A valine on a helix, a small hydrophobic side chain with polar neighbours, marks the site considered here on D-alanyl-D-alanine dipeptidase from a Gammaproteobacteria bacterium. The binder was a nanobody of 116 residues, numbered sequentially along its chain and not by an antibody scheme. Every structure and outcome below was computed, and none was measured.

Target sequence: MKKTYTLVFIALLSQLAINCSPIESTVSTTLTSTFKELNDGISDDLEKFEITMRYFSKDNFIGRPIPGYYANKAFLTKEAADALLRAQRDFIELGYRLKIYDAYRPQTAVNYFAAWATDLMDSKNKLQYYPNIDKSQLFAEGYIAARSGHSRGSAVDLTLVEIESGREVDMGSPWDFFDPISWAENNQITDQQQANRKLLANIMVTHGFKPLKEEWWHFSFIAEPFPETYFDFPIN

Starting nanobody: QVQLVESGGGLVQPRGSLRLSCAASGFTFKDSTQSWYRQAPGKEREMVSTIMISPSDKNYSDSVKGRFTISRDNAKNTVYLHMNSLKPEDTAVYYCNAVTLDIDPWGQGTQVTVSS

Folding the sequences together gives this model.
């Protein structure tokens, strides 16, 4: 089953701003006032998200750190981050916490994925992440795309961990497993795994996130403040 | 059957006001996030305002903040958009959208035209 991705050309406002130091100041101020690092300003350790930015490490479908990820930090637009914290509090009431695998993704990283997809000799982690798909089909089948909602600061990849044990909840497939078994409504996984996916999705939907049918871990904040902007600041 | 029906659109003078309504049926309205979107000719559909399951949790696009107010009435299965200080730039088809766990239905839209 193919994911449909819409290619969106970025309409950059900078094309006409030739004479401006104020433009650099405005952009810096906007990013500072519009994005939030997850866990910033949270004093209660229980309320903190577990941050495991897999693209900062080699533990991802490419098998090496991804350009654009230079620290184990997660960012979202302020509105999405605030909503995610409310979801976290509901999960805590049920004995869980959120573990973050990805959030804001620099456009540089998205471009790197697209370039990687065309290099067919580079298939180091196929067995772990896409064993049932020829690498040559990843871009054409929509598993790798030229534009991503993560670069708008409004999408997050996550799972649940049990507070008491610290163990990840069994979702029936790993994060970034490119396979129909990762579809949120897959019925070839166990009843418990299906229930675990629904537990995650129910709370996320309550807090204004929309699930992605093809990826049980992926949620998009509905009220996006920047629905046509794909950011490219580095995660430092 | 799942249905969202918008009403209240029309032609209005600049700086005028309109109230849009979206009546929902066929799903549990109180368990949904409700949004208004708009699409002007030649433009992408854009979010205008969202009201979450908690009615105090609201979002507005920058272009309408301070002029538009979203509200919901769960007893009537209806979401509202109060539009004040209307501008020619607000001319668009306005769509209602709901998001639940399972579905994200859309209405057919209502035209708002602000004369110049």

Each step was compared with the baseline, the best design up to that point. The first baseline was the starting nanobody, which could not be placed reliably on the target. All mutations were in the binder.

## Step 1: position 50

For p.Thr50Asn, in CDR2, the predicted effect was negative. A small branched alcohol became an amide, but neither version had a dependable binding geometry, so contacts could not explain the result.

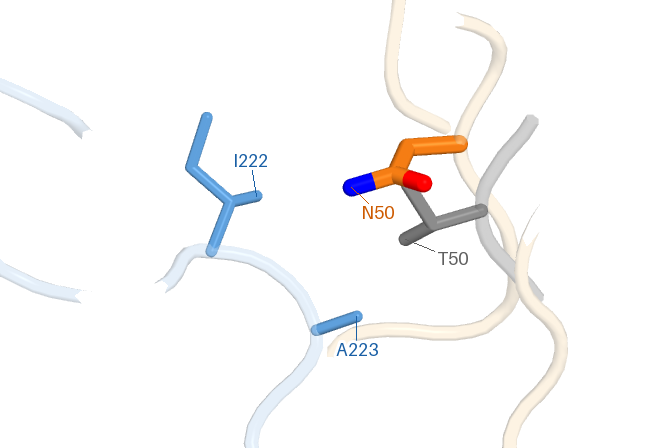
Close-up of p.Thr50Asn with target Ile222 and Ala223, showing the old side chain in gray, the new one in orange and target residues in blue. Throughout, dashed lines are the polar contacts of just the one model drawn; some don't hold up in repeat predictions, and the text doesn't count them.

## Step 2: position 59

The CDR2 mutation p.Asn59Leu had a negative predicted effect. Exchanging an amide for a hydrocarbon of similar size left the placement uncertain, and Asn59 stayed.

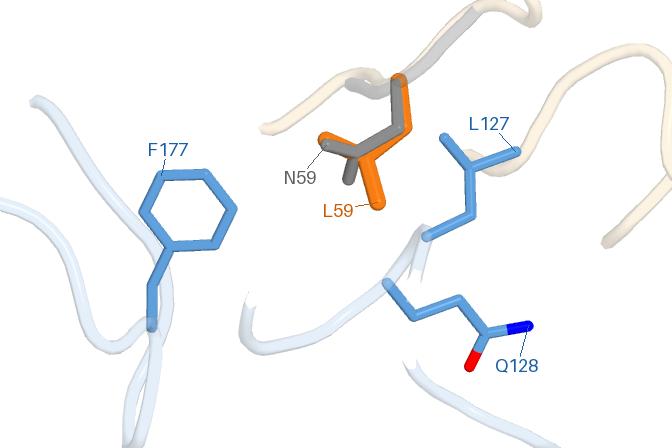
The p.Asn59Leu mutation with target Leu127, Gln128 and Phe177, the old binder overlaid on the new pose.

## Step 3: position 52

With p.Met52Phe, also in CDR2, the predicted effect was negative. A rigid ring replaced a flexible thioether, again without a trustworthy complex to interpret.

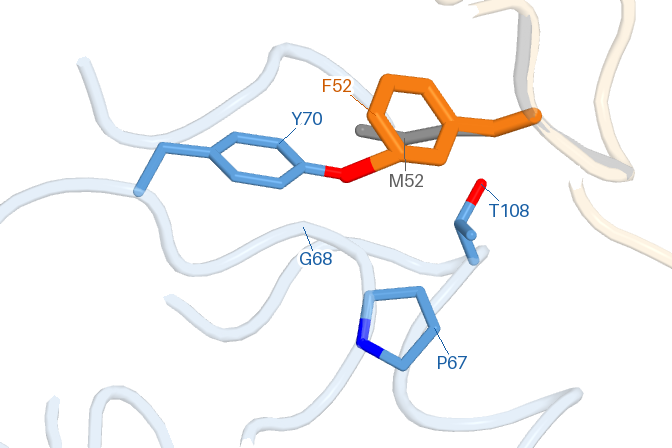
The p.Met52Phe mutation with target Pro67, Tyr70 and Thr108, the old binder overlaid on the new pose.

## Step 4: position 101

In CDR3, p.Leu101Ile had a strongly positive predicted effect and became the baseline. The nanobody now took up a defined position, with Ile101 resting against Ala201, Asn202 and Val205 on the target helix. Leucine and isoleucine differ only in where they branch, so shape was the likely cause. Branching next to the backbone may have suited this surface or steadied the loop.

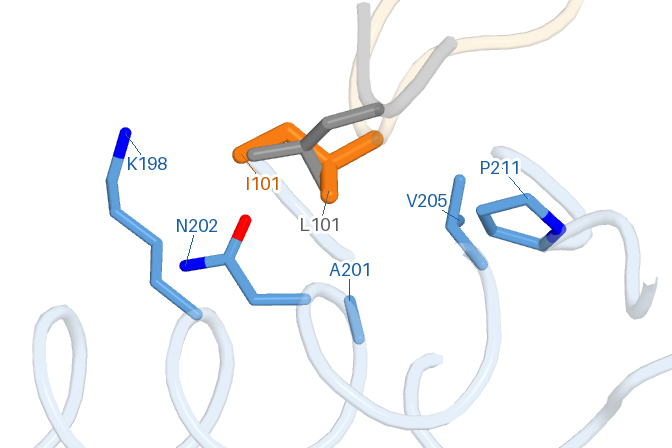
The p.Leu101Ile mutation with target Lys198, Ala201, Asn202, Val205 and Pro211.

## Step 5: positions 52, 101 and 104

The predicted effect of p.Met52Ser/p.Ile101Leu/p.Asp104Tyr was strongly negative. In the baseline, binder Met52 lay against target Gly208 and Phe221, Ile101 met the helix, and CDR3 Asp104 formed a salt bridge with target Lys210. The variant had no reliable placement. Returning to leucine was a plausible cause after step 4, but shortening residue 52 and removing the charge at 104 could also have contributed.

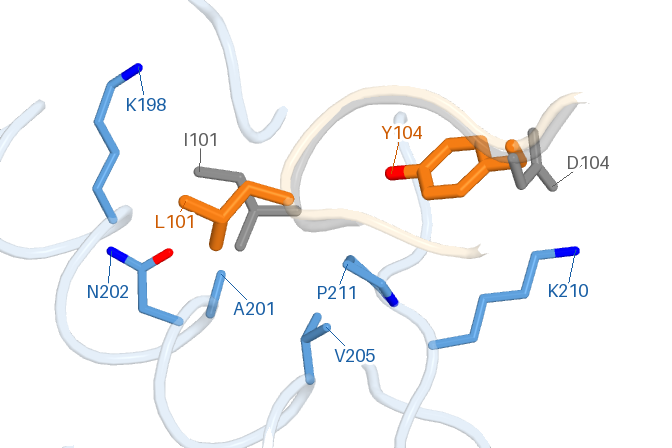
The p.Ile101Leu/p.Asp104Tyr mutations with target Ala201, Val205 and Lys210, the variant overlaid on the earlier pose.

## Step 6: positions 50, 102 and 104

Combining p.Thr50Ser/p.Asp102His/p.Asp104Glu gave a large negative predicted effect. Binder Thr50 had only grazed target Ile222 and Ala223, while Asp102 in CDR3 had sat near the similarly charged target Glu185. Although the variant removed that acid and kept a negative charge at 104, the complex became uncertain. The longer glutamate may have fitted target Lys210 poorly, but it was not tested alone.

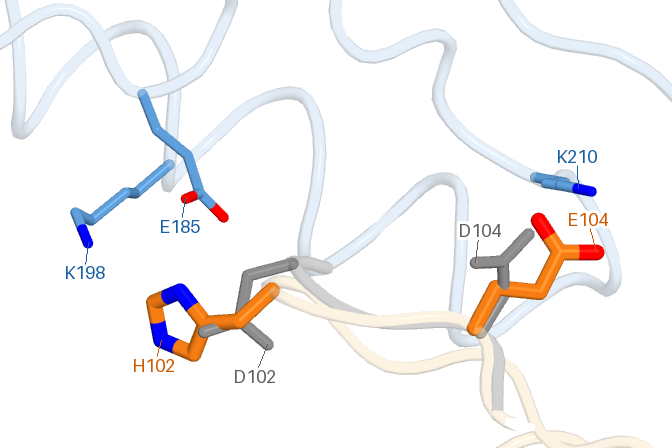
The p.Asp102His/p.Asp104Glu mutations with target Glu185, Lys198 and Lys210, the variant overlaid on the earlier pose.

## Step 7: positions 31, 101 and 102

For p.Asp31Thr/p.Ile101Val/p.Asp102Leu, the predicted effect was negative. Residue 31 in CDR1 brushed target Val205 both before and after, and Leu102 leaned on target Glu185 without the former charge conflict. Val101, one carbon smaller than isoleucine, still met target Ala201 and Asn202 but no longer reached Val205. That missing hydrophobic contact may have outweighed any relief at 102.

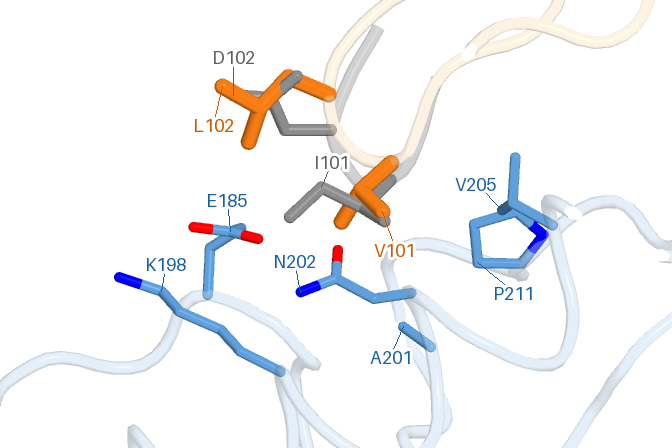
The p.Ile101Val/p.Asp102Leu mutations with target Glu185, Ala201, Asn202 and Val205.

## Step 8: positions 50, 101 and 102

The set p.Thr50Ile/p.Ile101Asn/p.Asp102Asn was strongly negative in its predicted effect, and no dependable geometry remained. Asn102 removed the charge near target Glu185, but Asn101 put a polar amide where isoleucine had covered target Ala201 and Val205. This seemed a poor match, though its share could not be separated from those of the other mutations.

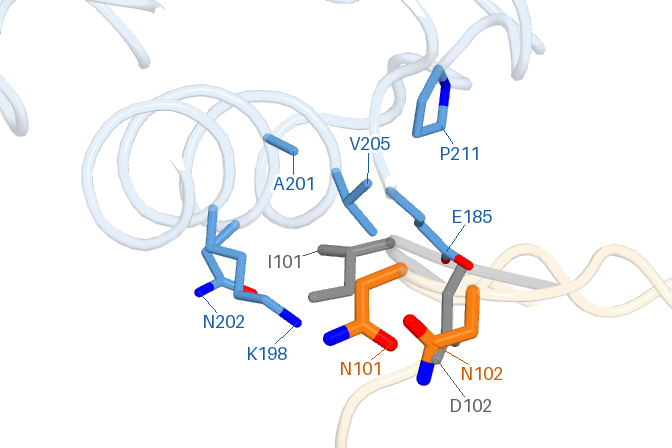
The p.Ile101Asn/p.Asp102Asn mutations with target Glu185, Ala201 and Val205, the variant overlaid on the earlier pose.

## Step 9: positions 54, 102 and 103

Together, p.Ser54Asp/p.Asp102Tyr/p.Ile103Leu had a positive predicted effect, and all three entered the baseline. Where Asp102 had faced a like charge, the neutral Tyr102 lay against target Glu185 and Lys198, whose long side chains offer a ring some surface to rest on. Residues 54 in CDR2 and 103 in CDR3 made no consistent target contact in either form. Tyrosine was therefore the likeliest contributor, although it was not isolated. The gain came despite binder Met52 losing its contact with target Phe221.

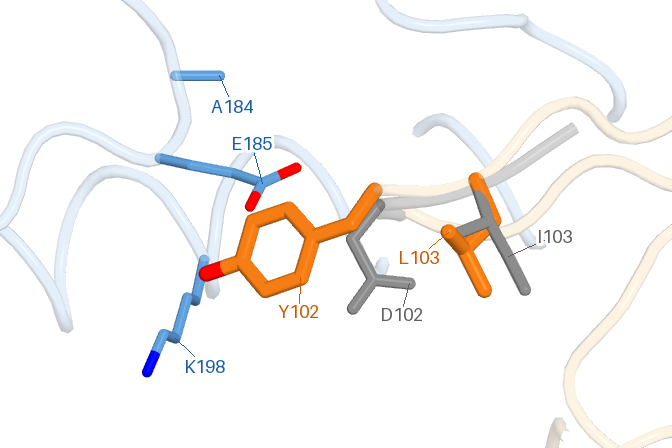
The p.Asp102Tyr/p.Ile103Leu mutations with target Ala184, Glu185 and Lys198.

## Step 10: position 52

The predicted effect of p.Met52Tyr was negative. Both side chains sat against target Gly208, so the contacts did not explain the difference. A flexible methionine may follow the backbone around a glycine more easily than a ring can.

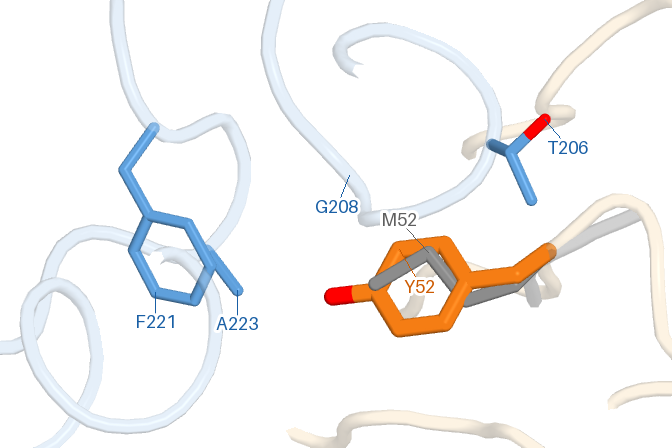
The p.Met52Tyr mutation with target Thr206, Gly208, Phe221 and Ala223.

## Step 11: position 101

Introducing p.Ile101Tyr produced a large negative predicted effect. Binder Ile101 had by now been nestled among target Lys198, Ala201, Asn202 and Val205, whereas the tyrosine variant could not be positioned with confidence. The ring was probably too bulky for a spot that seemed to require a particular aliphatic shape.

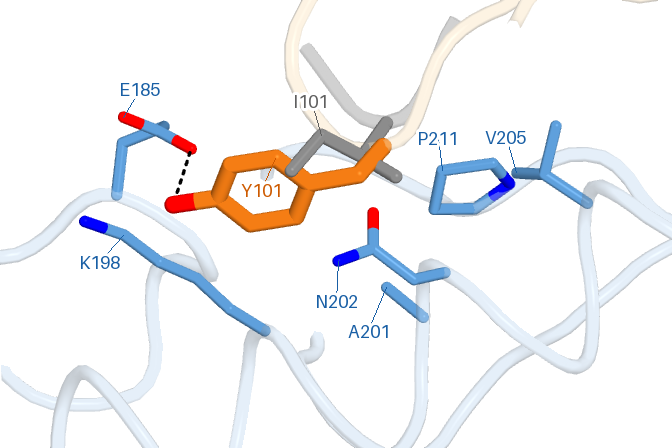
The p.Ile101Tyr mutation with target Lys198, Ala201, Asn202 and Val205.

## Step 12: position 50

For p.Thr50Glu, the predicted effect was strongly negative. Thr50 had made only glancing contact with target Ile222, yet replacing it left the complex undefined. A longer, charged side chain may have been hard to accommodate beside that hydrophobic residue.

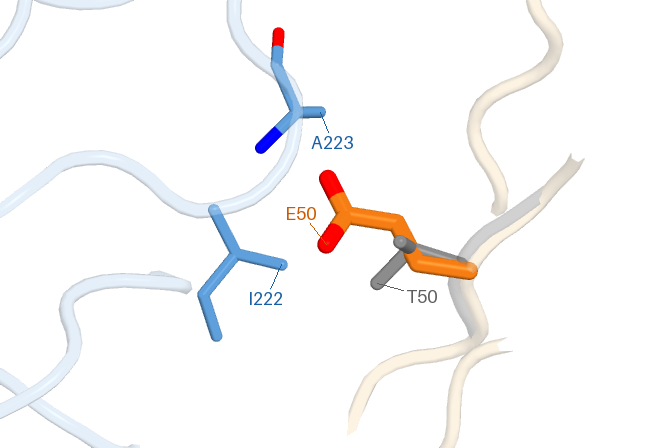
The p.Thr50Glu mutation with target Ile222 and Ala223, the variant overlaid on the earlier pose.

## Step 13: position 33

In CDR1, p.Thr33Tyr had a strongly negative predicted effect. Thr33 had hydrogen-bonded to the backbone of target Val205 while pressing against Ile222, and the variant lacked a reliable placement. Tyrosine also carries a hydroxyl, but much farther from the backbone, so it probably could not make the same bond in the same space.

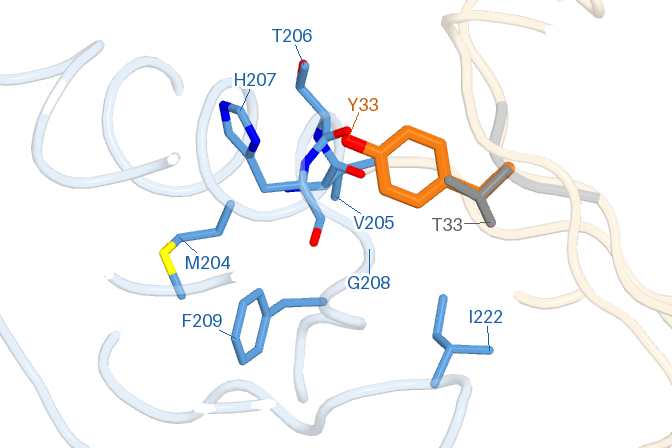
The p.Thr33Tyr mutation with target Val205, Gly208 and Ile222, the variant overlaid on the earlier pose.

## Step 14: positions 35, 99 and 101

With p.Ser35Asn/p.Val99Tyr/p.Ile101Val, the predicted effect was strongly negative. Ser35 in CDR1 had skimmed target Ile222, Val99 in CDR3 had fitted against Lys210 and Ile222, and Ile101 had held the helix. The variant's position was uncertain. Because Val101 had allowed a defined complex in step 7, crowding by the larger residues at 99 or 35 was a reasonable but unproven suspicion.

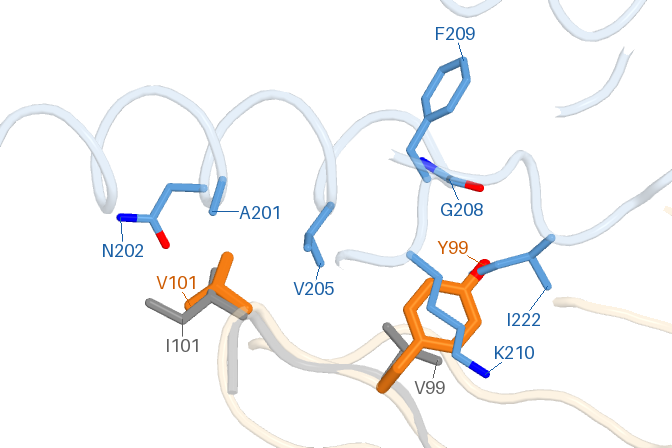
The p.Val99Tyr/p.Ile101Val mutations with target Val205, Lys210 and Ile222, the variant overlaid on the earlier pose.

## Step 15: position 102

The mutation p.Tyr102Phe had a large negative predicted effect. Phe102 kept the contacts with target Glu185 and Lys198 and added Ala184, while binder Ile53 gained contact with target Val205. These changes did not account for the decline. The tyrosine hydroxyl may have suited the charged surroundings, although no specific hydrogen bond was identified.

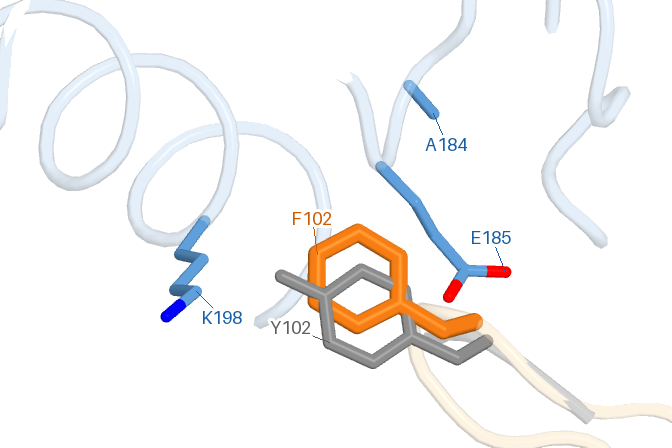
The p.Tyr102Phe mutation with target Ala184, Glu185 and Lys198.

## Step 16: position 53

For p.Ile53Val, in CDR2, the predicted effect was positive, and the mutation was kept. Ile53 had only brushed target Val205 and Thr206, whereas Val53 settled against Thr206. Binder Met52 also gained target His207 and regained Phe221, and binder Asp57 formed a salt bridge with target Arg86. Removing one carbon may have let the whole loop sit closer.

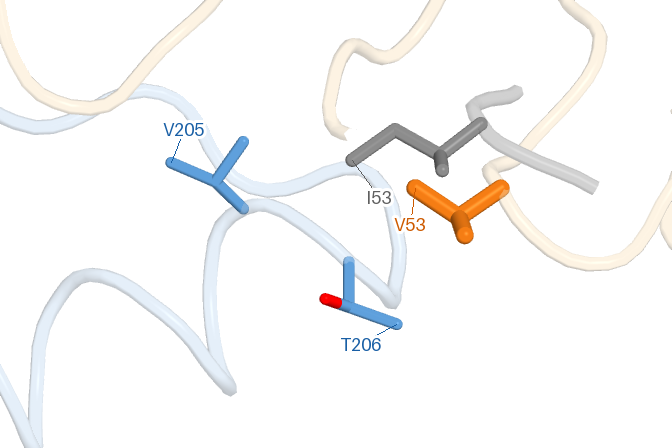
The p.Ile53Val mutation with target Val205 and Thr206.

## The resulting design

The best design came from step 16 and carried p.Ile53Val/p.Ser54Asp/p.Leu101Ile/p.Asp102Tyr/p.Ile103Leu. Relative to the start, the predicted effect was strongly positive, and the interface was modelled with confidence.

Final sequence: QVQLVESGGGLVQPRGSLRLSCAASGFTFKDSTQSWYRQAPGKEREMVSTIMVDPSDKNYSDSVKGRFTISRDNAKNTVYLHMNSLKPEDTAVYYCNAVTIYLDPWGQGTQVTVSS

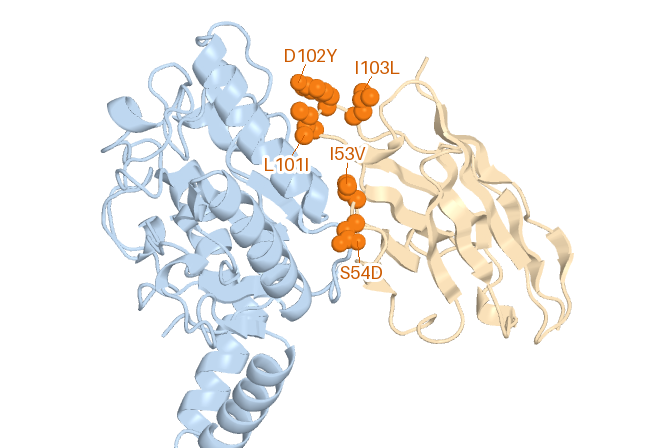
The whole final complex, with the target in pale blue, the binder in pale orange and side chains that differ from the start as orange spheres.

## What the target wanted

In CDR3, the predictions favored isoleucine at 101 against the target helix from Lys198 to Val205, and tyrosine at 102 beside target Glu185. The best design also retained a compact Val99 against target Lys210 and Ile222, and an acidic Asp104 paired with Lys210, though neither was varied alone. In CDR1, the short hydroxyl-bearing Thr33 was favored, bonding to the backbone of target Val205.

In CDR2, the predictions preferred a flexible Met52 across target His207, Gly208 and Phe221, and a small Val53 on Thr206. Binder Asp57 supplied the charge opposite target Arg86, while binder Asn59 and framework Met47 rested on target Ala223.

The predictions disfavored tyrosine at binder positions 33, 52 and 101, glutamate at 50, and loss of the hydroxyl at 102. Every variant that gave up Ile101 fared worse, and even its isomer leucine was a poor substitute, suggesting that this surface called for a precise shape as well as hydrophobicity.